# Reshaping a minibinder for a Nesterenkonia protein

The starting design was a helical minibinder of 63 residues, and its target was a putative transcriptional regulator from Nesterenkonia, possibly just one domain of it.

Target sequence: MHTIKDLMDSTPMWLRMDSSLTEASCGLTQVGTDALPLCDPDGSYLGIVTYVALERALSSMGDLAYSLRAQHLMTTTTPLVSMSSTVDEALALMATHQVEYLPVVEGGVLRGALTSSAIAAAGTPTTTAELPEARTEAPPALDLSAAPGRPGSRANLEAA

Starting binder: SIDEFLSYAYYAVRYQGETGSPEELEAFRKQLKKQARKFLKRQGREELEEEIFETIDGFFKEL

This is the structural model for those sequences.
Amino acid sequence: MHTIKDLMDSTPMWLRMDSSLTEASCGLTQVGTDALPLCDPDGSYLGIVTYVALERALSSMGDLAYSLRAQHLMTTTTPLVSMSSTVDEALALMATHQVEYLPVVEGGVLRGALTSSAIAAAGTPTTTAELPEARTEAPPALDLSAAPGRPGSRANLEAA
Amino acid sequence: SIDEFLSYAYYAVRYQGETGSPEELEAFRKQLKKQARKFLKRQGREELEEEIFETIDGFFKEL
């Protein structure tokens, strides 16, 4: 039986409030996820930037969207889990809200990130069953591949 | 939506105003108006151009 703590990425890629759109786009691509969390430097969870919000900003503002920062795109209303949550609860939230990424937050502090792919990789072949074969494609290839100043990670760039 | 575009525009102007020179801000204002025109055309709301341009100018006055 796996717990949220067992399955989560305990060192997730996260964004600062002042992270650039380039950093957000690169991060979404590298993780291959629909969302990334925002934190302040002490680890407090602030919100989440989604691929959808990024796409809407680019669609409406064009290249001028790159004047925006993560805080301007974030939302604070997405579902969260804690380390005491069960995997079944996390899966239910993912299904209900149609998300594949849940921040793991405890006492207002980001503790990790949980993805549907990590749950599937743990080999629980029930309703999360087989490997998720249709991972959401990374955001459209933005020519802004460099992501200097990201906290902690230089994960591989998705091939576009 | 037009309201969402104006929200993004407002934040972009505030951010540029923190670090931008007067010349950079004027260039940004022109670029923003050009983008607003493109956006209004896609929305089928070209009739709002003058109102939206006035709103954008107002964002710069608040700097």
């Amino acid at each position: 039986m796996h717990t949220i703590k067992d399955l989560m990425d305990s060192t997730p890629m996260w964004l600062r409030m002042d992270s650039s759109l380039t950093e957000a786009s690169c991060g979404l691509t590298q993780v291959g996820t629909d969302a990334l969390p925002l934190c302040d430097p002490d680890g407090s969870y602030l919100g989440i930037v989604t691929y959808v919000a990024l796409e809407r900003a680019l669609s409406s503002m064009g290249d001028l969207a790159y004047s925006l920062r993560a805080q301007h795109l974030m939302t604070t209303t997405t579902p969260l889990v804690s380390m005491s949550s069960t995997v079944d609860e996390a899966l239910a939230l993912m299904a209900t809200h149609q998300v594949e990424y849940l921040p793991v937050v405890e006492g207002g502090v980001l503790r990790g990130a949980l993805t549907s792919s990590a749950i599937a990789a743990a080999g629980t072949p029930t309703t999360t069953a087989e490997l998720p074969e249709a991972r959401t494609e990374a955001p459209p290839a933005l020519d802004l591949s460099a992501a200097p100043g990201r906290p902690g990670s230089r994960a591989n760039l998705e091939a576009a | 939506s037009i309201d969402e575009f104006l929200s993004y525009a407002y934040y972009a102007v505030r951010y540029q105003g923190e670090t931008g020179s007067p010349e950079e801000l004027e260039a940004f204002r022109k670029q923003l108006k050009k983008q607003a025109r493109k956006f209004l055309k896609r929305q089928g709301r070209e009739e709002l151009e003058e109102e939206i341009f006035e709103t954008i100018d107002g964002f710069f006055k608040e700097l």

The binder sat with its first two helices against a largely helical stretch of the target. On helix 1, F5 and Y8 gathered around target M61, flanked by a salt bridge from E4 to target R56 and a hydrogen bond from Y15 to target R69. On helix 2, F28, Q31, L32 and Q35 surrounded target L64, while F39 and R42 reached target S60 and S59.

All structures here, and the effects of every change, were computed rather than measured. Each trial changed the current lead, the best binder up to that point.

## Trial 1

The changes were A to L at position 9, which grazed target M61, and Q to I at position 35, which touched target M61 and L64 and hydrogen-bonded to the S60 backbone. Grafting them onto the starting design greatly loosened its predicted grip. No reliable pose emerged. Isoleucine cannot make that side-chain hydrogen bond, though crowding by leucine may also have mattered.

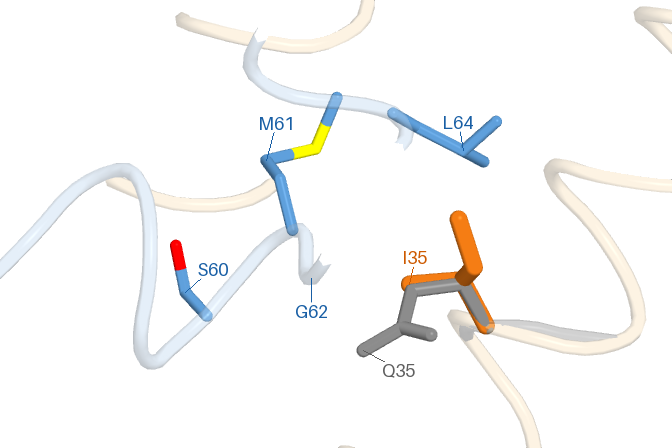
Q to I at position 35, overlaid on the earlier pose, with the old side chain gray, the new one orange and target S60, M61, G62 and L64 blue. The close-ups each come from a single predicted structure, whose polar contacts are dashed; the description keeps to bonds found in a majority of the models.

## Trial 2

L to D at position 32 and Q to R at position 35 replaced two residues resting on target M61 and L64. The bottom line was far poorer predicted binding. The binder could not be placed with confidence, plausibly because charged groups are costly to bury against methionine and leucine.

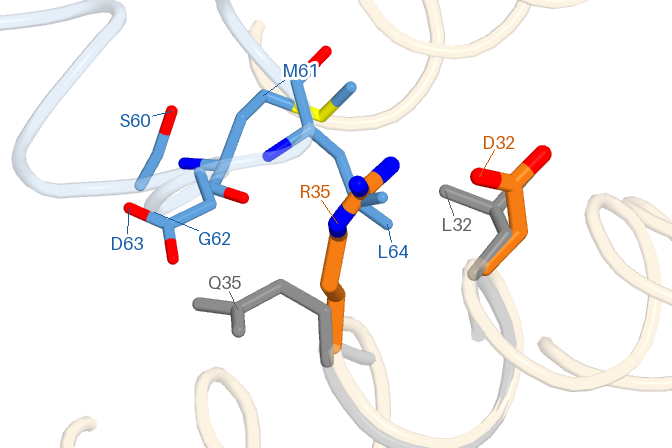
L to D at position 32 and Q to R at position 35, overlaid on the earlier pose near target M61 and L64.

## Trial 3

This trial combined F to W at position 5, Y to I at position 15 and L to F at position 32. The old residues touched target S60 and M61, S67 and R69, and M61 and L64, respectively. In this variant, modelled recognition of the target was much poorer. Its placement was uncertain, perhaps because larger rings crowded target M61 or because isoleucine could not hydrogen-bond to target R69.

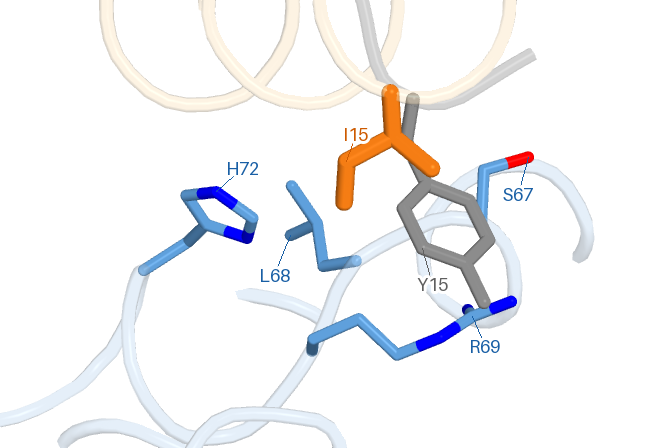
Y to I at position 15, near target S67, R69 and H72.

## Trial 4

Next came E to W at position 4, F to T at position 28 and F to Y at position 39. The originals met target R56, L64 and S67, and S60, respectively. Adding these to the current lead sharply weakened its predicted hold. No dependable pose was found. Removing a salt bridge and shrinking the cover over target L64 could both have contributed.

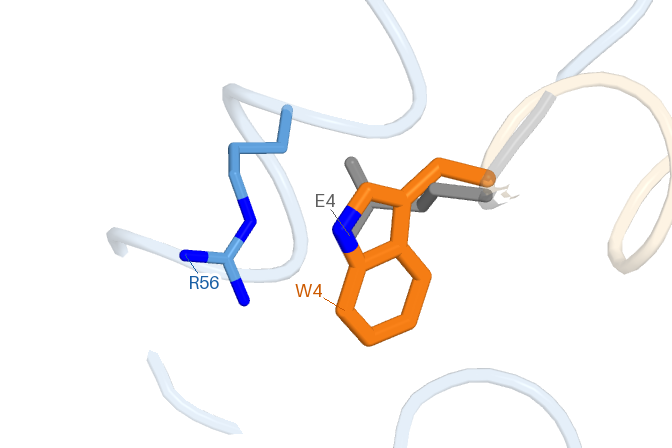
E to W at position 4, overlaid on the earlier pose beside target R56.

## Trial 5

F to I at position 5, Y to F at position 8 and Y to F at position 15 altered a row of rings. The first two shared target M61, and the third hydrogen-bonded to target R69. The net result was much worse computed binding. With no trustworthy pose, the loss of two hydroxyls could not be separated from the loss of a ring.

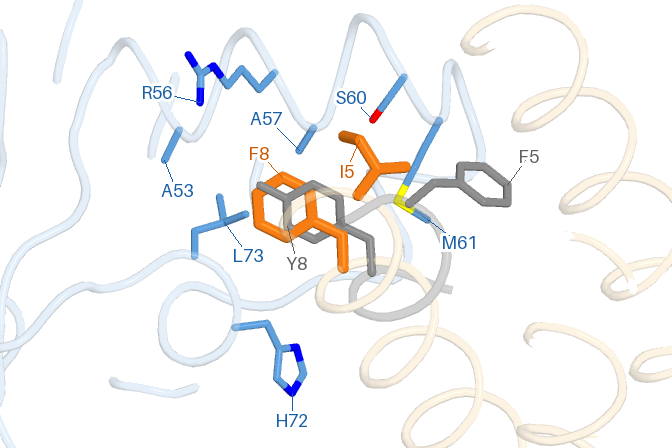
Y to F at position 8 and F to I at position 5, near target A57, S60 and M61.

## Trial 6

A to M at position 12 came with L to T at position 32. The alanine had brushed target M61, S67 and L68, and the leucine lay against target M61 and L64. Recognition was predicted to be far poorer. The variant had no clear placement. Methionine may have overfilled a tight space, while threonine offered less nonpolar surface than leucine.

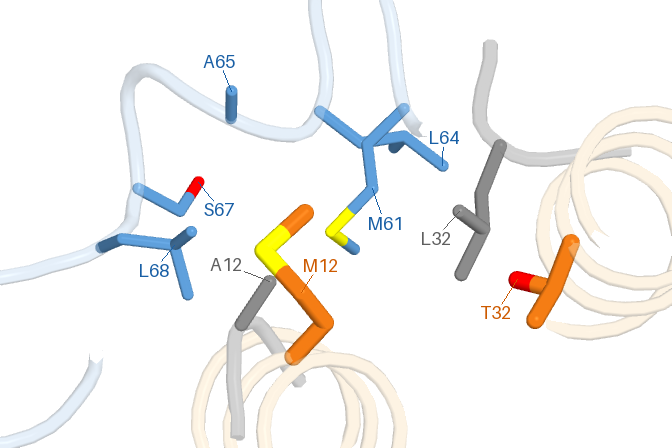
A to M at position 12 and L to T at position 32, near target M61, L64 and L68.

## Trial 7

E to Y at position 4 replaced the partner of target R56, and Y to W at position 8 replaced the ring among target A57, M61, L68 and L73. Grafting both onto the current lead greatly loosened its modelled grip. The pose was unreliable. Tryptophan may have been too bulky, and tyrosine could not supply glutamate's charge.

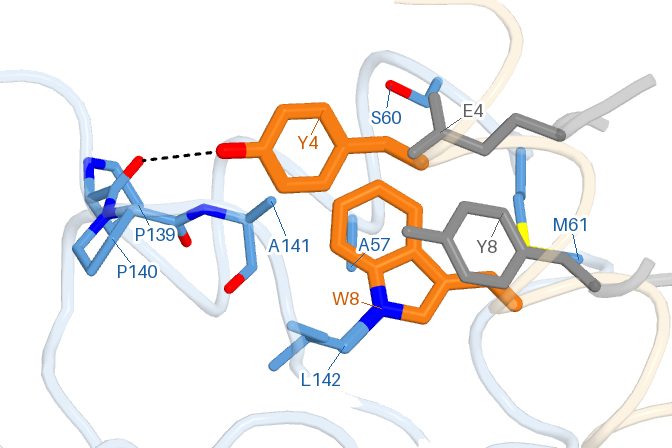
Y to W at position 8 and E to Y at position 4, with target A57, M61 and P139 to L142.

## Trial 8

The changes were Y to D at position 8, in that same nonpolar patch, and Q to N at position 16, which hydrogen-bonded to target S67. The bottom line was a steep fall in predicted binding. No convincing arrangement appeared, and a carboxylate facing greasy side chains seemed the likelier cause.

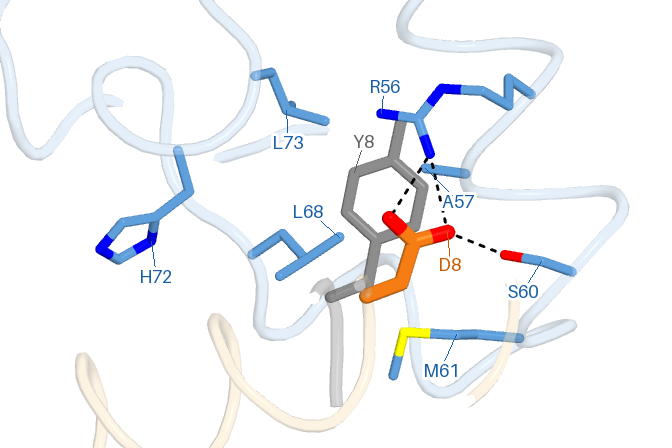
Y to D at position 8, near target A57, M61, L68 and L73.

## Trial 9

Y to L at position 8 and Y to E at position 15 replaced the tyrosines on the nonpolar patch and on target S67 and R69. In this variant, predicted recognition was better, and it became the current lead.

Binder L8 kept target A57, M61 and L68 but let go of L73. Binder E15 formed a salt bridge with target R69 and touched H72, while binder Q16 lost its hydrogen bond. The charge pair may have outweighed those losses, although neither change was tested alone.

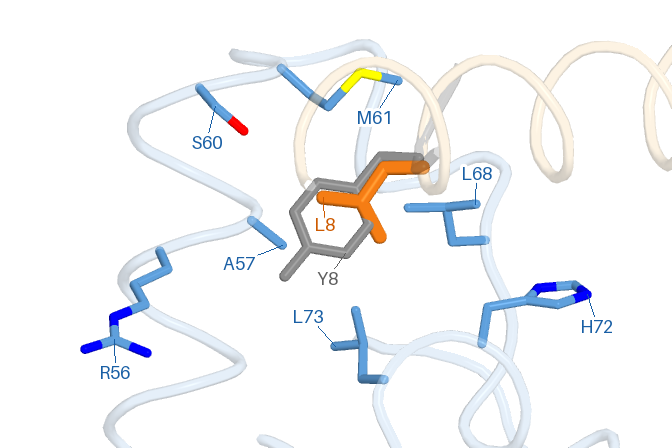
Y to L at position 8, near target A57, M61, L68 and L73.

## Trial 10

E to H at position 15 and Q to L at position 35 replaced the partners of target R69 and the S60 backbone. Putting them into the current lead greatly weakened its predicted grip. The binder sat differently, with H15 at target M74 and T75, and L35 on target M61 and L68. Losing both polar anchors probably let it move.

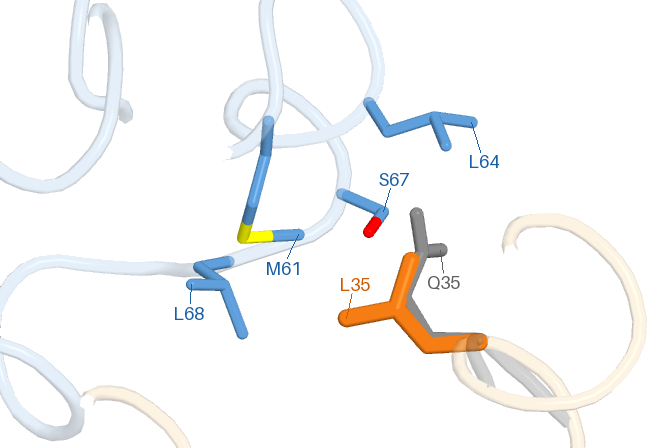
Q to L at position 35 near target M61 and L68, with the old binder overlaid on the new pose.

## Trial 11

F to Y at position 5 added a hydroxyl to the ring on target S60 and M61, and E to D at position 15 shortened the acid at target R69 and H72. Overall, computed binding was far poorer. Binder Y5 kept its contacts and D15 kept the salt bridge, but D15 no longer reached target H72, and binder L32 left target M61. Charge pairing alone was apparently not enough.

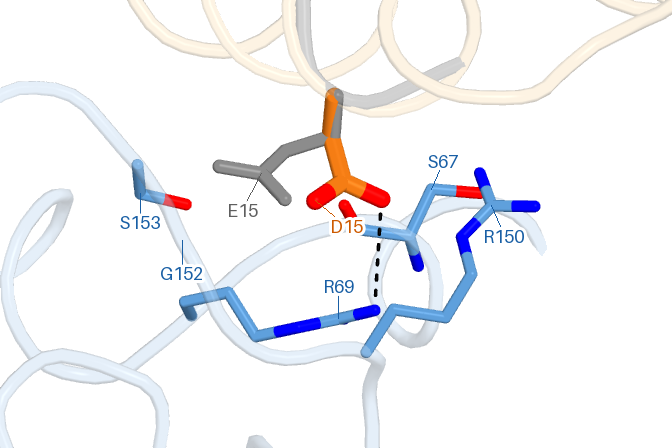
E to D at position 15 near target S67 and R69, with the old binder overlaid on the new pose.

## Trial 12

This trial paired F to L at position 5, on target S60 and M61, with R to Y at position 42, which hydrogen-bonded to target S59. Predicted recognition stayed about the same, so the current lead was kept. Binder L5 touched only target S60, and Y42 made no lasting contact. Binder F39 gained target S59, perhaps compensating.

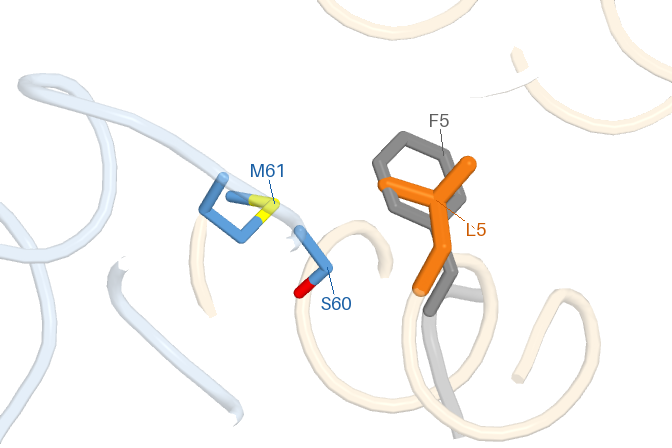
F to L at position 5, beside target S60 and M61.

## Trial 13

L to F at position 8 altered the contact with target A57, M61 and L68, and Q to L at position 35 replaced the link to the target's S60 backbone. Grafting these on left the modelled grip far looser. No pose was credible. As with earlier changes at position 35, the missing amide was a possible cause.

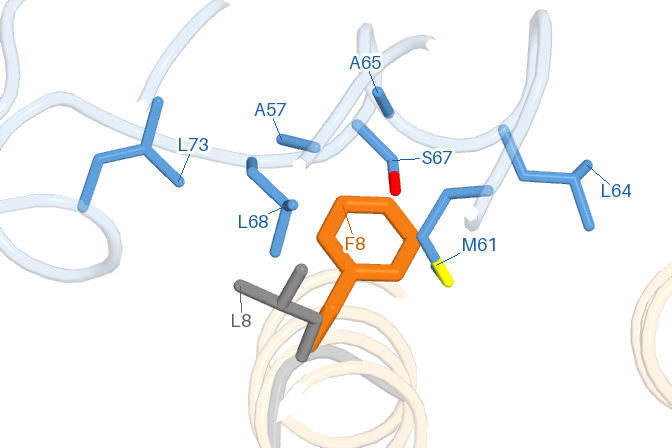
L to F at position 8, overlaid on the earlier pose near target A57, M61 and L68.

## Trial 14

L to I at position 8 and L to I at position 32 reshaped two leucines that shared target M61. The bottom line was much poorer predicted binding. The binder's placement became uncertain. Isoleucine is similarly greasy but branches nearer the backbone, suggesting that shape mattered at one or both sites.

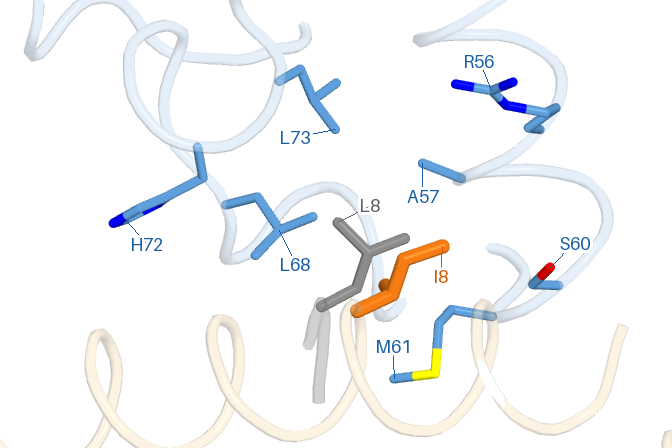
L to I at position 8, near target A57, M61 and L68.

## Trial 15

The changes were E to P at position 4, by now only grazing target R56; F to S at position 5, on target S60 and M61; and E to R at position 15, paired with target R69. Modelled recognition was far poorer, with no reliable pose. Proline can strain a helix, serine offers little packing, and arginine would be expected to repel target R69.

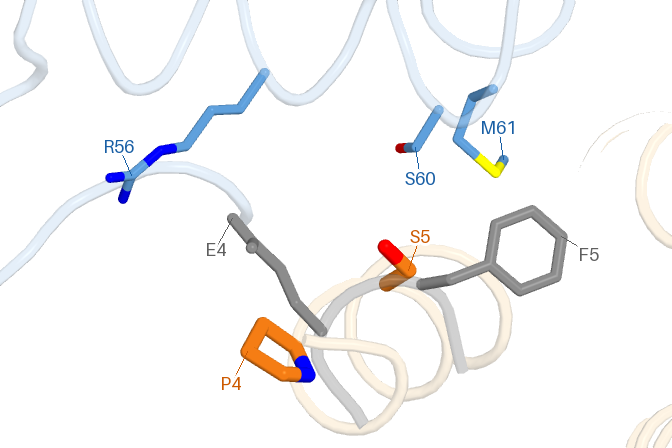
F to S at position 5 and E to P at position 4, overlaid on the earlier pose near target R56, S60 and M61.

## Trial 16

F to I at position 5, Q to R at position 35 and R to D at position 42 replaced residues that together held target S59, S60, M61 and L64. Adding them sharply loosened the predicted grip. Binder R35 hydrogen-bonded to the backbone of target M61 instead of S60, and binder D42 found no steady partner. Binder I5 and L32 both missed target M61, so thinner packing there may have contributed.

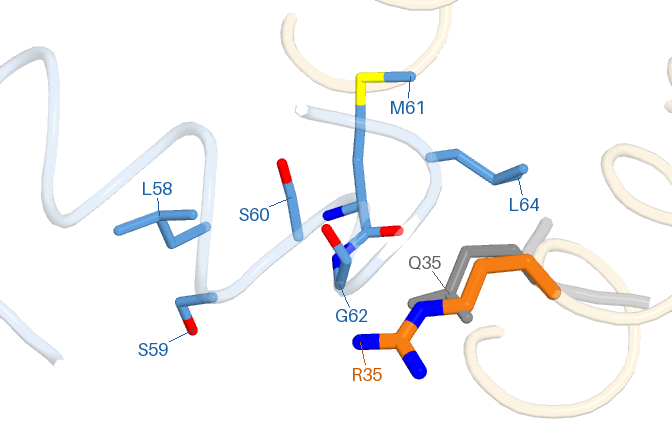
Q to R at position 35, near target S60, M61 and L64.

## Trial 17

This trial made S to T at position 7, A to S at position 9 and Q to V at position 16. The first had no stable contact, and the others just brushed target M61 and S67, respectively. The net result was improved predicted binding, and the variant became the current lead.

Binder T7 now rested on target L144, while binder S9 and V16 stayed marginal. Threonine's extra methyl group plausibly suited that leucine, but the three changes were not separated.

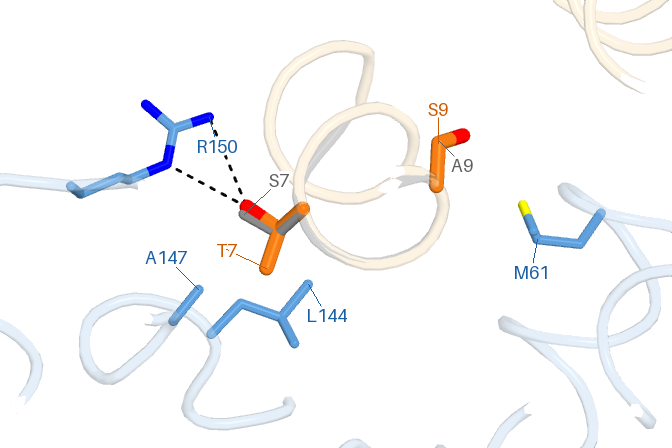
S to T at position 7 and A to S at position 9 near target M61 and L144, with the old binder overlaid on the new pose.

## Trial 18

F to Y at position 5, on target S60 and M61, came with R to Q at position 42, bonded to the target's S59 backbone. In this variant, predicted recognition was poorer. Binder Y5 kept its contacts, but Q42 only skimmed target S59. As in trial 11, binder L32 lost target M61, hinting that the hydroxyl disturbed nearby packing.

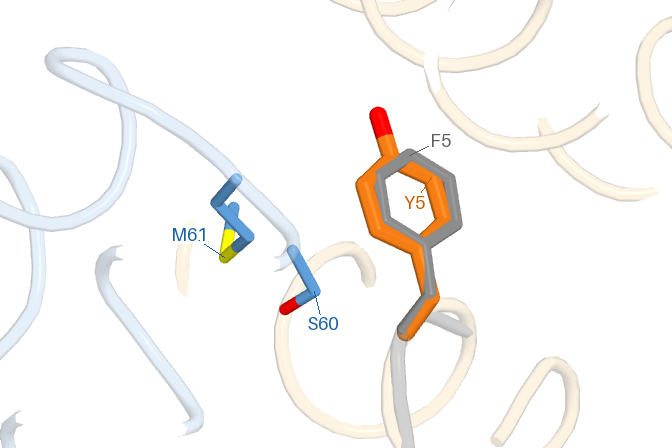
F to Y at position 5 near target S60 and M61, with the old binder overlaid on the new pose.

## Trial 19

The changes were E to D at position 23, Q to R at position 31 and I to V at position 52. Only the glutamine had a steady contact, with target L64. Grafting them on left the predicted grip about the same, and the current lead stayed. Binder R31 still touched target L64. The pose shifted, bringing binder V52 to target L157 and binder Y10 to target P151, but these added contacts brought no clear benefit.

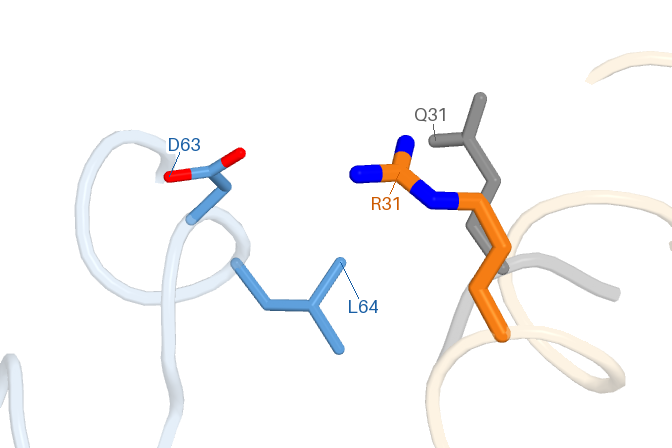
Q to R at position 31, beside target D63 and L64.

## The final design

The best design came from trial 17, and its predicted binding was far better than the start's, with a confidently modelled interface. It carried S to T at position 7, Y to L at position 8, A to S at position 9, Y to E at position 15 and Q to V at position 16.

Final binder: SIDEFLTLSYYAVREVGETGSPEELEAFRKQLKKQARKFLKRQGREELEEEIFETIDGFFKEL

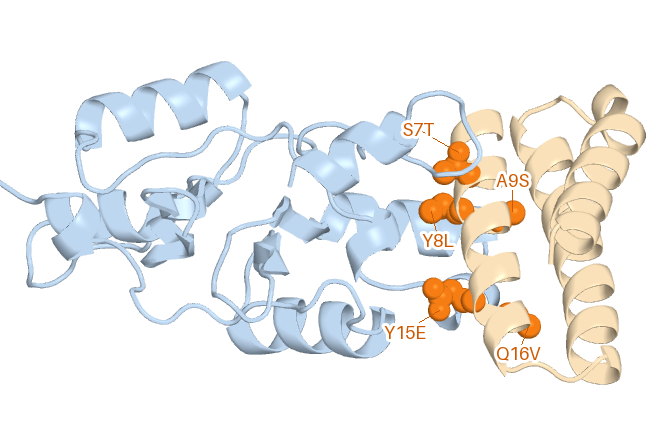
The final complex, with the target pale blue, the binder pale orange and side chains that differ from the start as orange spheres.

## What this target wants

The predictions favored a closely fitted nonpolar core over target A57, M61, L64 and L68: leucines at binder positions 8 and 32, phenylalanines at 5 and 28, and a small alanine at 12. Around it, they favored glutamates at 4 and 15 facing target R56 and R69, glutamine at 35 for the target's S60 backbone, and threonine at 7 against target L144. Binder positions 31 and 42 seemed more forgiving, and leucine was tolerated at 5.

Changes always came in groups, so advice on any one position is an inference. Still, the predictions argued against putting charge, extra bulk or early branching in the core, using tyrosine at 5, shortening or reversing the charged side chain at 15, and replacing binder L32 or Q35.